Side-chain swaps in a nanobody designed against a DUF6894 protein

The target was a DUF6894 domain-containing protein from Methylobacterium: MPRYFFDVHDGGPEFDDTGTELAGPDESYAKARSLLPDIAREEIPRNGDHRTFTVLVKDENGQPVYSATLTYAGIRLQR

The starting binder was a nanobody of 117 residues: EVQLVESGGGLVQPGRSLTLSCAASGELFVLYEMGWYRQAPGKQRELVAAIVRRRIDYADSVKGRFTISRDNAKNSIYLQMNSLRPEDTALYYCARPQSLDSPDLYWGQGTQVTVSS

Predicted starting complex, target first:
């Protein structure tokens, strides 16, 4: 099975050096989409009003094949 | 299913240093909040330090003396313990959540740290 690597950018890069075996690129896109909400659920309550999370998917050759970003922006409404 | 193996414990004199290591099995290591916990005899297990990506938290009792770090290439976290005190004597555990959305943890077997003259 092909292996895909899911690097996370959350204030800076964190590299996935182990990877995950998946059937193909479509499965890697789906995996990236499922990871972002889980990261956001964990981090947004702890870190205030502005967060940006990116998952970068790379194949075994180090080629980027997918990138997904989730941005949270809260605004405090006071005078 | 996920195995956590601690090492690096031992007997040391007060004021000295130790480095603990924890190697984890499993995929997506970069995503999980990893932590060091300790349990002294007769006390409850307590959080010492936690790391997820670039966010780091320490117990107040170890701030400035202990440093947690992560090596994604080795699926490992480390605890550098400086200026050790007798009250740091405990069994030290590595822990990782069982899934990204679960409060339940996988635990290692622990490594003993004893600080005494």
């Amino acid at each position: 099975m092909p292996r895909y690597f899911f690097d996370v950018h959350d204030g800076g890069p964190e590299f996935d050096d182990t990877g995950t075996e998946l059937a193909g690129p479509d499965e890697s896109y789906a995996k990236a989409r499922s990871l972002l909400p889980d990261i956001a659920r964990e981090e947004i309550p702890r870190n205030g009003d502005h967060r940006t999370f990116t998952v970068l998917v790379k194949d075994e050759n180090g080629q980027p094949v997918y990138s997904a970003t989730l941005t949270y922006a809260g605004i405090r409404l006071q005078r | 299913e996920v195995q956590l193996v601690e090492s690096g414990g031992g007997l040391v004199q007060p004021g000295r240093s130790l480095t603990l290591s924890c190697a984890a099995s499993g995929e997506l290591f970069v995503l999980y909040e990893m932590g060091w916990y300790r349990q002294a005899p007769g006390k409850q297990r307590e959080l010492v330090a936690a790391i997820v990506r670039r966010r780091i938290d320490y117990a107040d009792s170890v701030k400035g003396r202990f440093t947690i770090s992560r090596d994604n290439a080795k699926n490992s976290i480390y605890l550098q313990m400086n200026s050790l005190r007798p009250e740091d004597t405990a069994l030290y555990y590595c822990a990782r959540p069982q899934s990204l959305d679960s409060p339940d943890l996988y635990w290692g077997q622990g490594t003993q740290v004893t600080v005494s003259s």

The site combined strands, loops and a helical face. On the target, strand residues F6 and V8 and helix residues L35 and I39 offered hydrophobic surface. A loop from D10 to E21 carried several acidic side chains, and the helical face added D38, E42 and E43 alongside the basic R41 and R46.

Every structure and binding outcome here was predicted, and none was measured. Residues are numbered sequentially along each chain, without an antibody numbering scheme. The starting binder, which could not be placed reliably on the target, served as the first baseline.

Round 1 swapped V to H at position 30, in CDR1. The variant was predicted to bind more strongly than the start. It took up a defined pose, with H30 hydrogen bonding to the backbone of target F6 and resting against target E14, F15 and D16. Histidine offers a flat ring with polar nitrogens, which valine lacks, and this probably helped anchor the loop. H30 was carried forward.

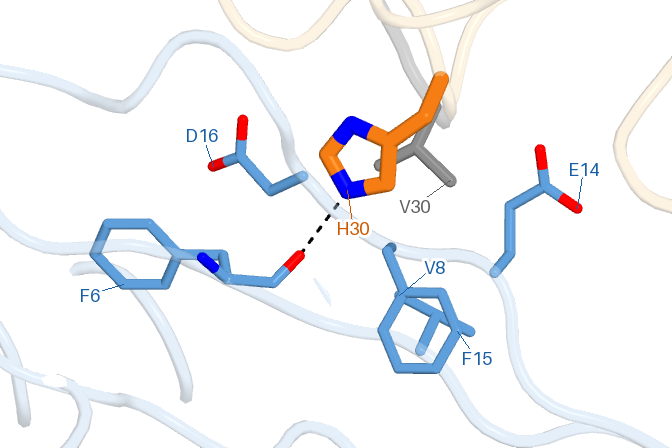
V to H at position 30 near target F6, V8 and E14 to D16, with the old side chain gray, the new one orange and target residues blue. Dashes in these pictures mark polar contacts in a single prediction; the description keeps to bonds found in a majority of the models.

Round 2 modeled R to V at position 53, in CDR2, and it appeared to impair binding severely. R53 had formed salt bridges with target E42 and E43 and lain against E14 and E43. With valine, no reliable pose remained. Its short side chain presumably gave up those interactions without reaching far enough to replace them. R53 stayed.

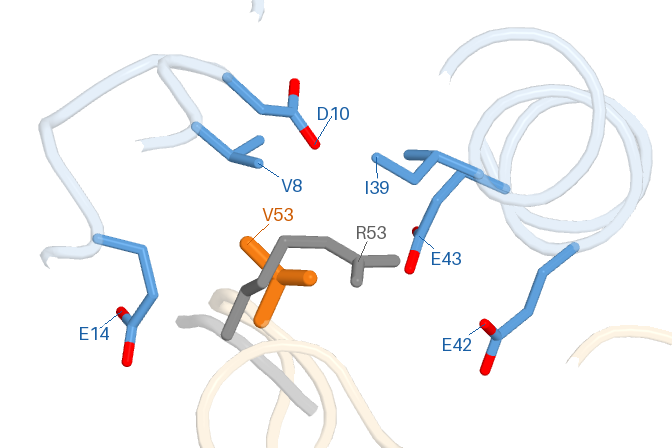
R to V at position 53, overlaid on the earlier pose, near target E14, I39, E42 and E43.

Against the best design so far, R to S at position 53 sharply lowered predicted affinity in round 3. The arrangement in which arginine met target E14, E42 and E43 again gave way to an uncertain placement. A small polar residue thus served no better than a small hydrophobic one, suggesting that size mattered here. The swap was dropped.

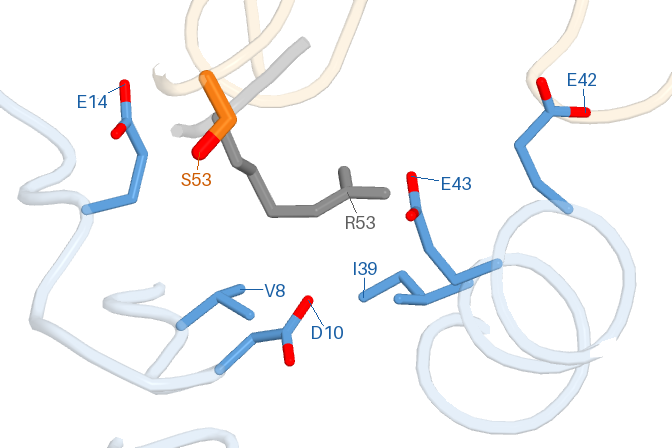
R to S at position 53, with target V8, D10, E14, I39, E42 and E43.

Round 4 made two changes, E to T at position 27 in CDR1 and R to Y at position 53. The predicted outcome was a steep decline in binding. E27 had leaned on target T20 and R53 had paired with the helix glutamates, but the variant had no dependable pose. Tyrosine may have fitted poorly despite its size, although the effects of the swaps could not be separated. Neither was kept.

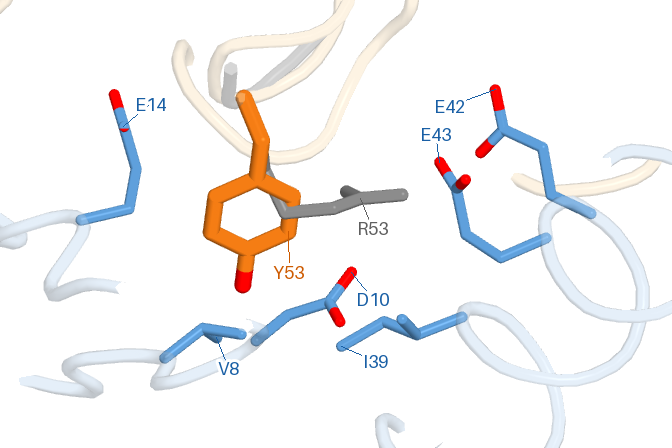
R to Y at position 53, overlaid on the earlier pose, near target V8, E14, I39 and E43.

Round 5 assessed D to N at position 101, in CDR3, and the variant was predicted to bind more strongly than the best design so far. D101 had sat near target D38, placing negative charges together. N101 instead hydrogen bonded to the backbone of D38 and lay against target R41. An amide of similar size probably relieved the repulsion while adding a hydrogen bond donor. Elsewhere, binder R54 traded a hydrogen bond to the backbone of target P13 for contact with G11. N101 was carried forward.

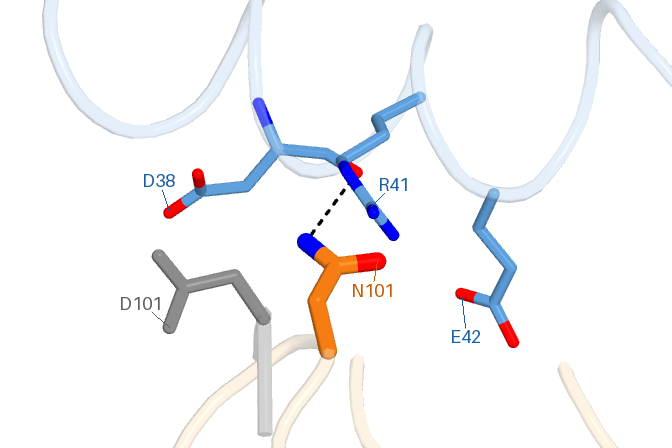
D to N at position 101, with target D38, R41 and E42.

The swap modeled in round 6 was R to Q at position 54, in CDR2, and it appeared to weaken binding greatly. R54 had hydrogen bonded to the backbone of target D10 and rested on G11. With glutamine, the binder could not be placed with confidence. Glutamine also donates hydrogen bonds, so arginine's reach or its charge beside an acidic loop may have mattered in this design. R54 stayed.

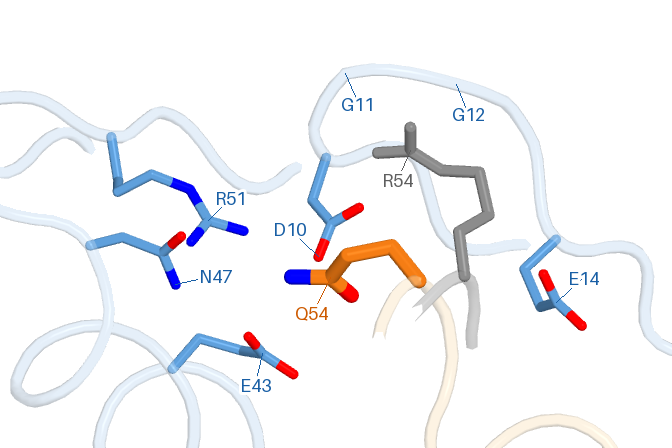
R to Q at position 54, overlaid on the earlier pose, near target D10, G11, G12 and E14.

Relative to the best design so far, R to H at position 53 greatly lowered computed affinity in round 7. R53 had by now formed salt bridges with target D10, E42 and E43, besides packing against E14 and E43. H53 kept only the packing with E43, and binder R54 lost contact with target G11. The small, mostly neutral ring apparently supplied too little packing to compensate for the lost charge pairs. It was not kept.

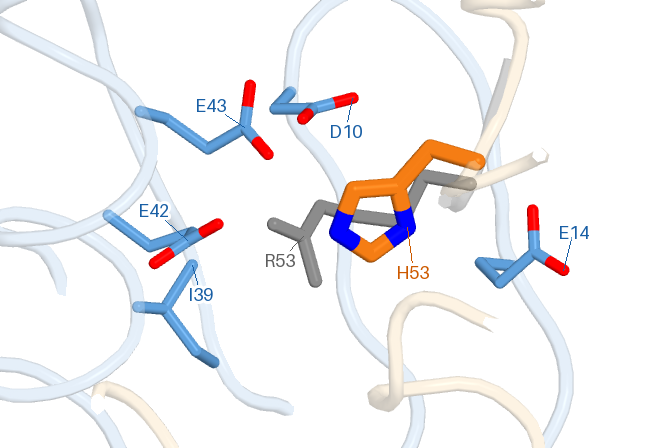
R to H at position 53, with target D10, E14, I39, E42 and E43.

Round 8 changed R to N at position 54, and the predicted outcome was a large decline in binding. Where arginine had engaged target D10 and G11, asparagine left the pose unresolved. It is shorter than glutamine and likewise neutral, so the same inference about reach or charge applied. R54 was retained.

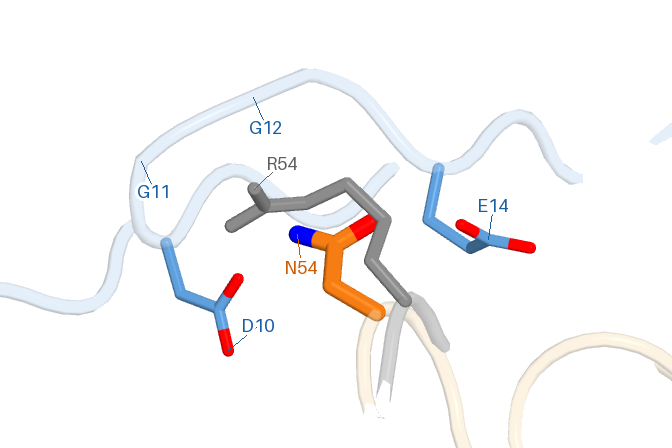
R to N at position 54, overlaid on the earlier pose, near target D10, G11, G12 and E14.

Round 9 assessed E to S at position 27 together with E to H at position 33, both in CDR1. The variant was predicted to bind far less strongly than the best design so far. S27 preserved the contact with target T20, while H33 only grazed target E42, whose charge had been close to that of E33. Removing that repulsion might have helped, but other contacts disappeared: the salt bridge from binder R53 to target E42, the packing of binder R54 on target G11, and a backbone hydrogen bond from binder A73 to target D17. These losses may explain the decline, though neither swap could be blamed alone. Both were dropped.

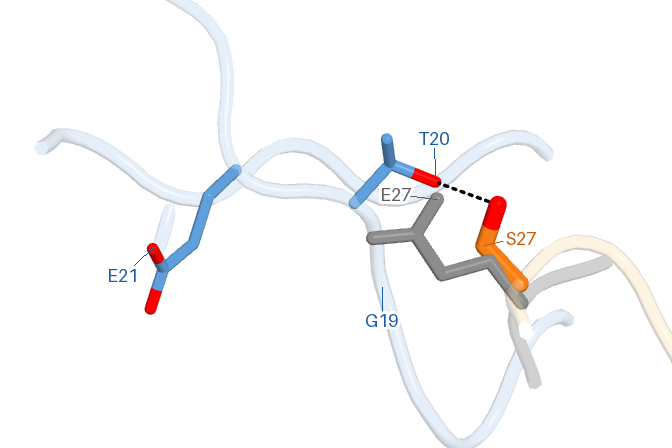
E to S at position 27, with target G19, T20 and E21.

Round 10 modeled G to Y at position 26, in CDR1, and it appeared to impair binding badly. G26 had just brushed target T18, and tyrosine found no consistent partner. Binder R53 stopped packing against target E14, while binder R54 exchanged contact with target G11 for a hydrogen bond to the P13 backbone. Local contacts did not explain so large a loss, but glycine may have allowed a loop shape that tyrosine disfavored. G26 stayed.

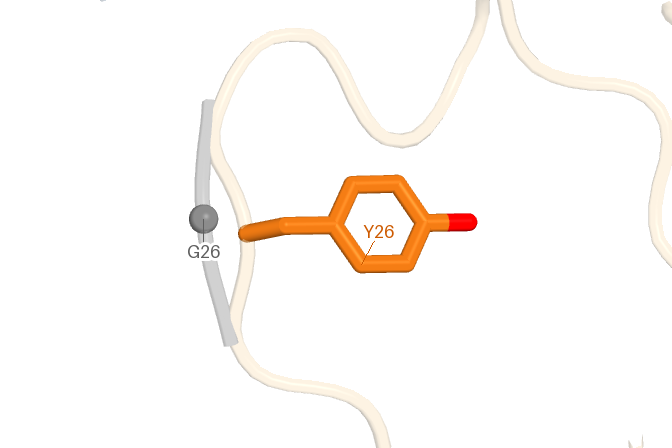
G to Y at position 26, with no target residue near enough to be drawn.

With the best design so far as the baseline, R to I at position 55, in CDR2, lowered predicted affinity in round 11. R55 had formed salt bridges with target E42 and E43 while lying against the similarly charged target R46. I55 only skimmed E43 and R46. Losing the salt bridges seemed to cost more than was gained by removing the repulsion, and R55 stayed.

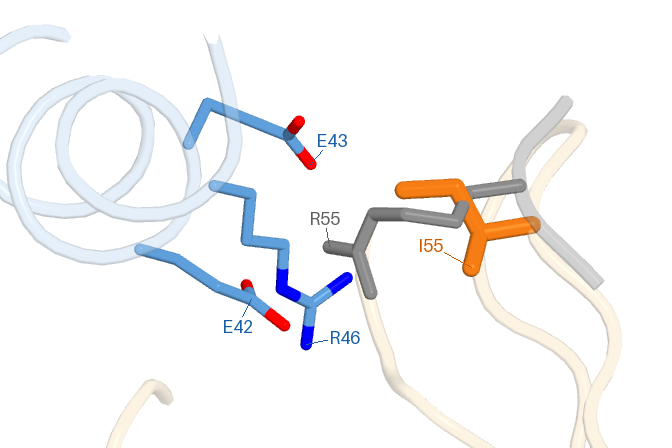
R to I at position 55, with target E42, E43 and R46.

Round 12 changed H to Y at position 30. The computed outcome was a steep decline in binding. Histidine had bonded to the backbone of target F6 while fitting against E14, F15 and D16, whereas tyrosine gave no trustworthy pose. Its larger ring and more distant polar group probably could not reproduce that geometry. H30 was retained.

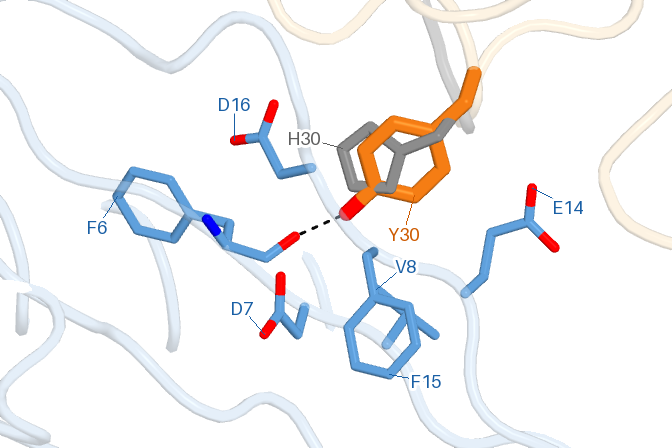
H to Y at position 30, overlaid on the earlier pose, near target F6, E14, F15 and D16.

Round 13 assessed E to H at position 27, and the variant was expected to bind less strongly than the best design so far. Packing against target T20 gave way to a hydrogen bond with the backbone of G19. Meanwhile, binder R53 lost its salt bridge to target E42, and binder R54 lost contact with target G11. The new bond apparently did not offset the disturbance in CDR2, and E27 stayed.

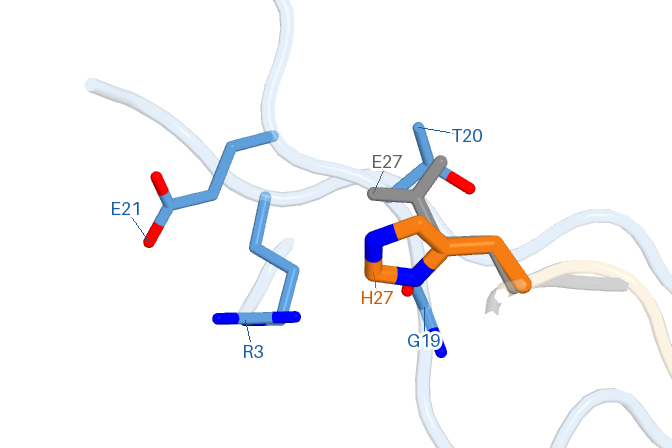
E to H at position 27, with target R3, G19, T20 and E21.

Round 14 modeled L to V at position 31, in CDR1, and it appeared to enhance binding. Leucine had touched target V8 and L35, whereas valine sat against L35 and I39, and binder R53 gained packing with target D10. The smaller side chain remained hydrophobic and may have let the binder settle better against the helix. V31 was carried forward.

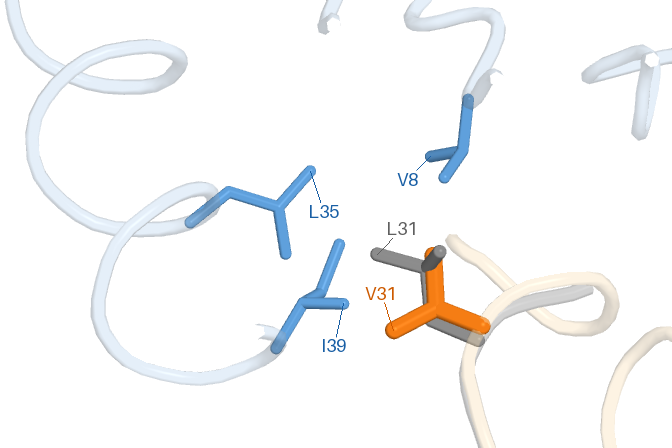
L to V at position 31, with target V8, L35 and I39.

In round 15, R to L at position 54 with R to D at position 55 lowered predicted affinity relative to the best design so far. By then R54 made only glancing contact with target G11 through E14, and leucine similarly brushed D10 and G12. R55 had formed a salt bridge with target E43 and packed against R46, whereas aspartate put a negative charge beside E43. That reversal was a plausible cause, although it was not tested alone. Neither swap was kept.

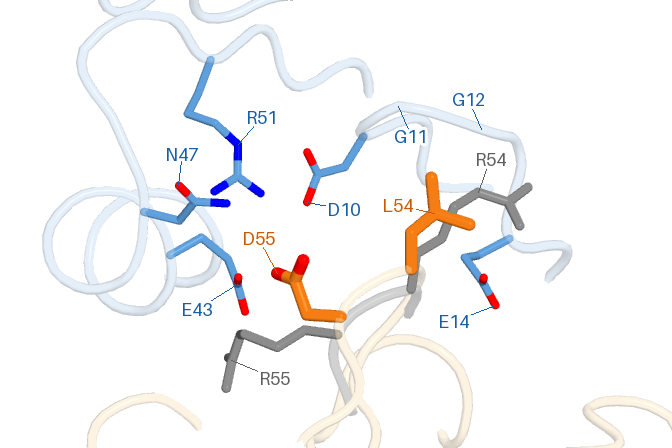
R to L at position 54 and R to D at position 55, near target D10, G12, E14 and E43.

Round 16 made two changes, R to F at position 53 and N to L at position 101. The predicted outcome was an improvement in binding. F53 gave up arginine's salt bridges to target D10, E42 and E43, but kept packing with E14 and E43 and reached the hydrophobic V8 and I39. L101 lost asparagine's hydrogen bond to target D38, lay along D38, R41 and E42, and made a backbone hydrogen bond to E42. Binder framework residue R70 gained a salt bridge with target E14, while binder V31 lost contact with target L35. Broader packing may have compensated for the lost charge pairs, but neither swap could take the credit alone. Both were kept.

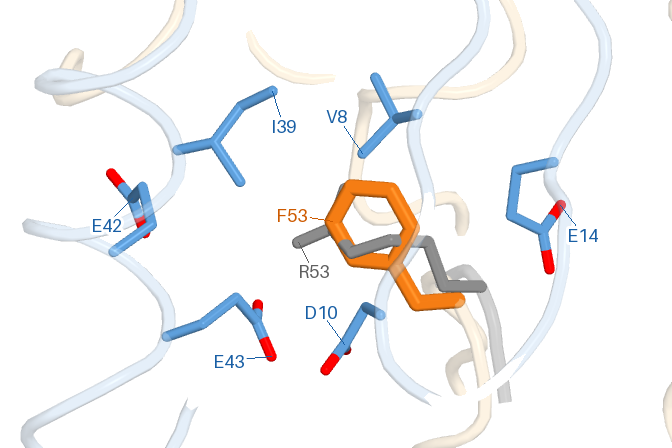
R to F at position 53, with target V8, D10, E14, I39, E42 and E43.

The best design overall came from round 16 and differed from the start by H30, V31, F53 and L101. It had a confidently modeled interface and was predicted to bind far better than the start. Its sequence was: EVQLVESGGGLVQPGRSLTLSCAASGELFHVYEMGWYRQAPGKQRELVAAIVFRRIDYADSVKGRFTISRDNAKNSIYLQMNSLRPEDTALYYCARPQSLLSPDLYWGQGTQVTVSS

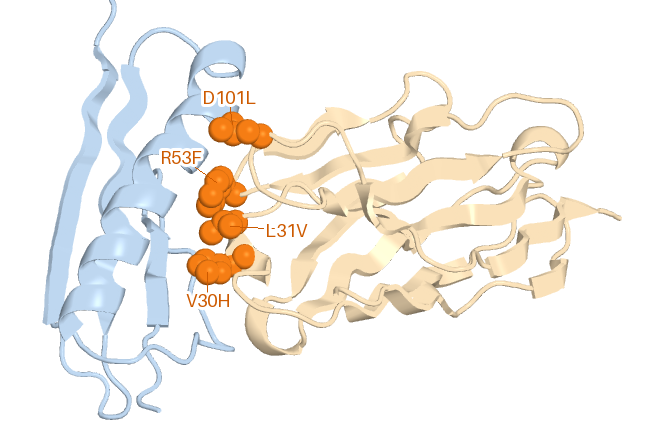
The final complex, with the target pale blue, the binder pale orange and the side chains that differ from the start as orange spheres.

Taken together, the predictions favored a binder that engaged both the target's strand and loop region and its helical face. In CDR1 they favored histidine at position 30, bonded to the backbone of target F6, and a compact hydrophobic residue at 31 against target I39, while binder L28 covered target F6 and L35. In CDR2, position 53 suited either arginine for salt bridges or, in the company of L101, phenylalanine for packing against target V8 and I39. Position 55 suited a positive charge near target E43, and arginine remained the best supported choice at 54. In CDR3, position 101 suited an uncharged side chain beside target D38. Framework residues R70, N72 and N75 added polar contacts in the final model, though they were never varied.

The predictions disfavored valine, serine or histidine at binder position 53, amides at 54, isoleucine at 55, tyrosine at 26 or 30, and histidine at 27. They also argued against aspartate beside the target's acidic helix residues, directly at position 101 and, less certainly, at 55.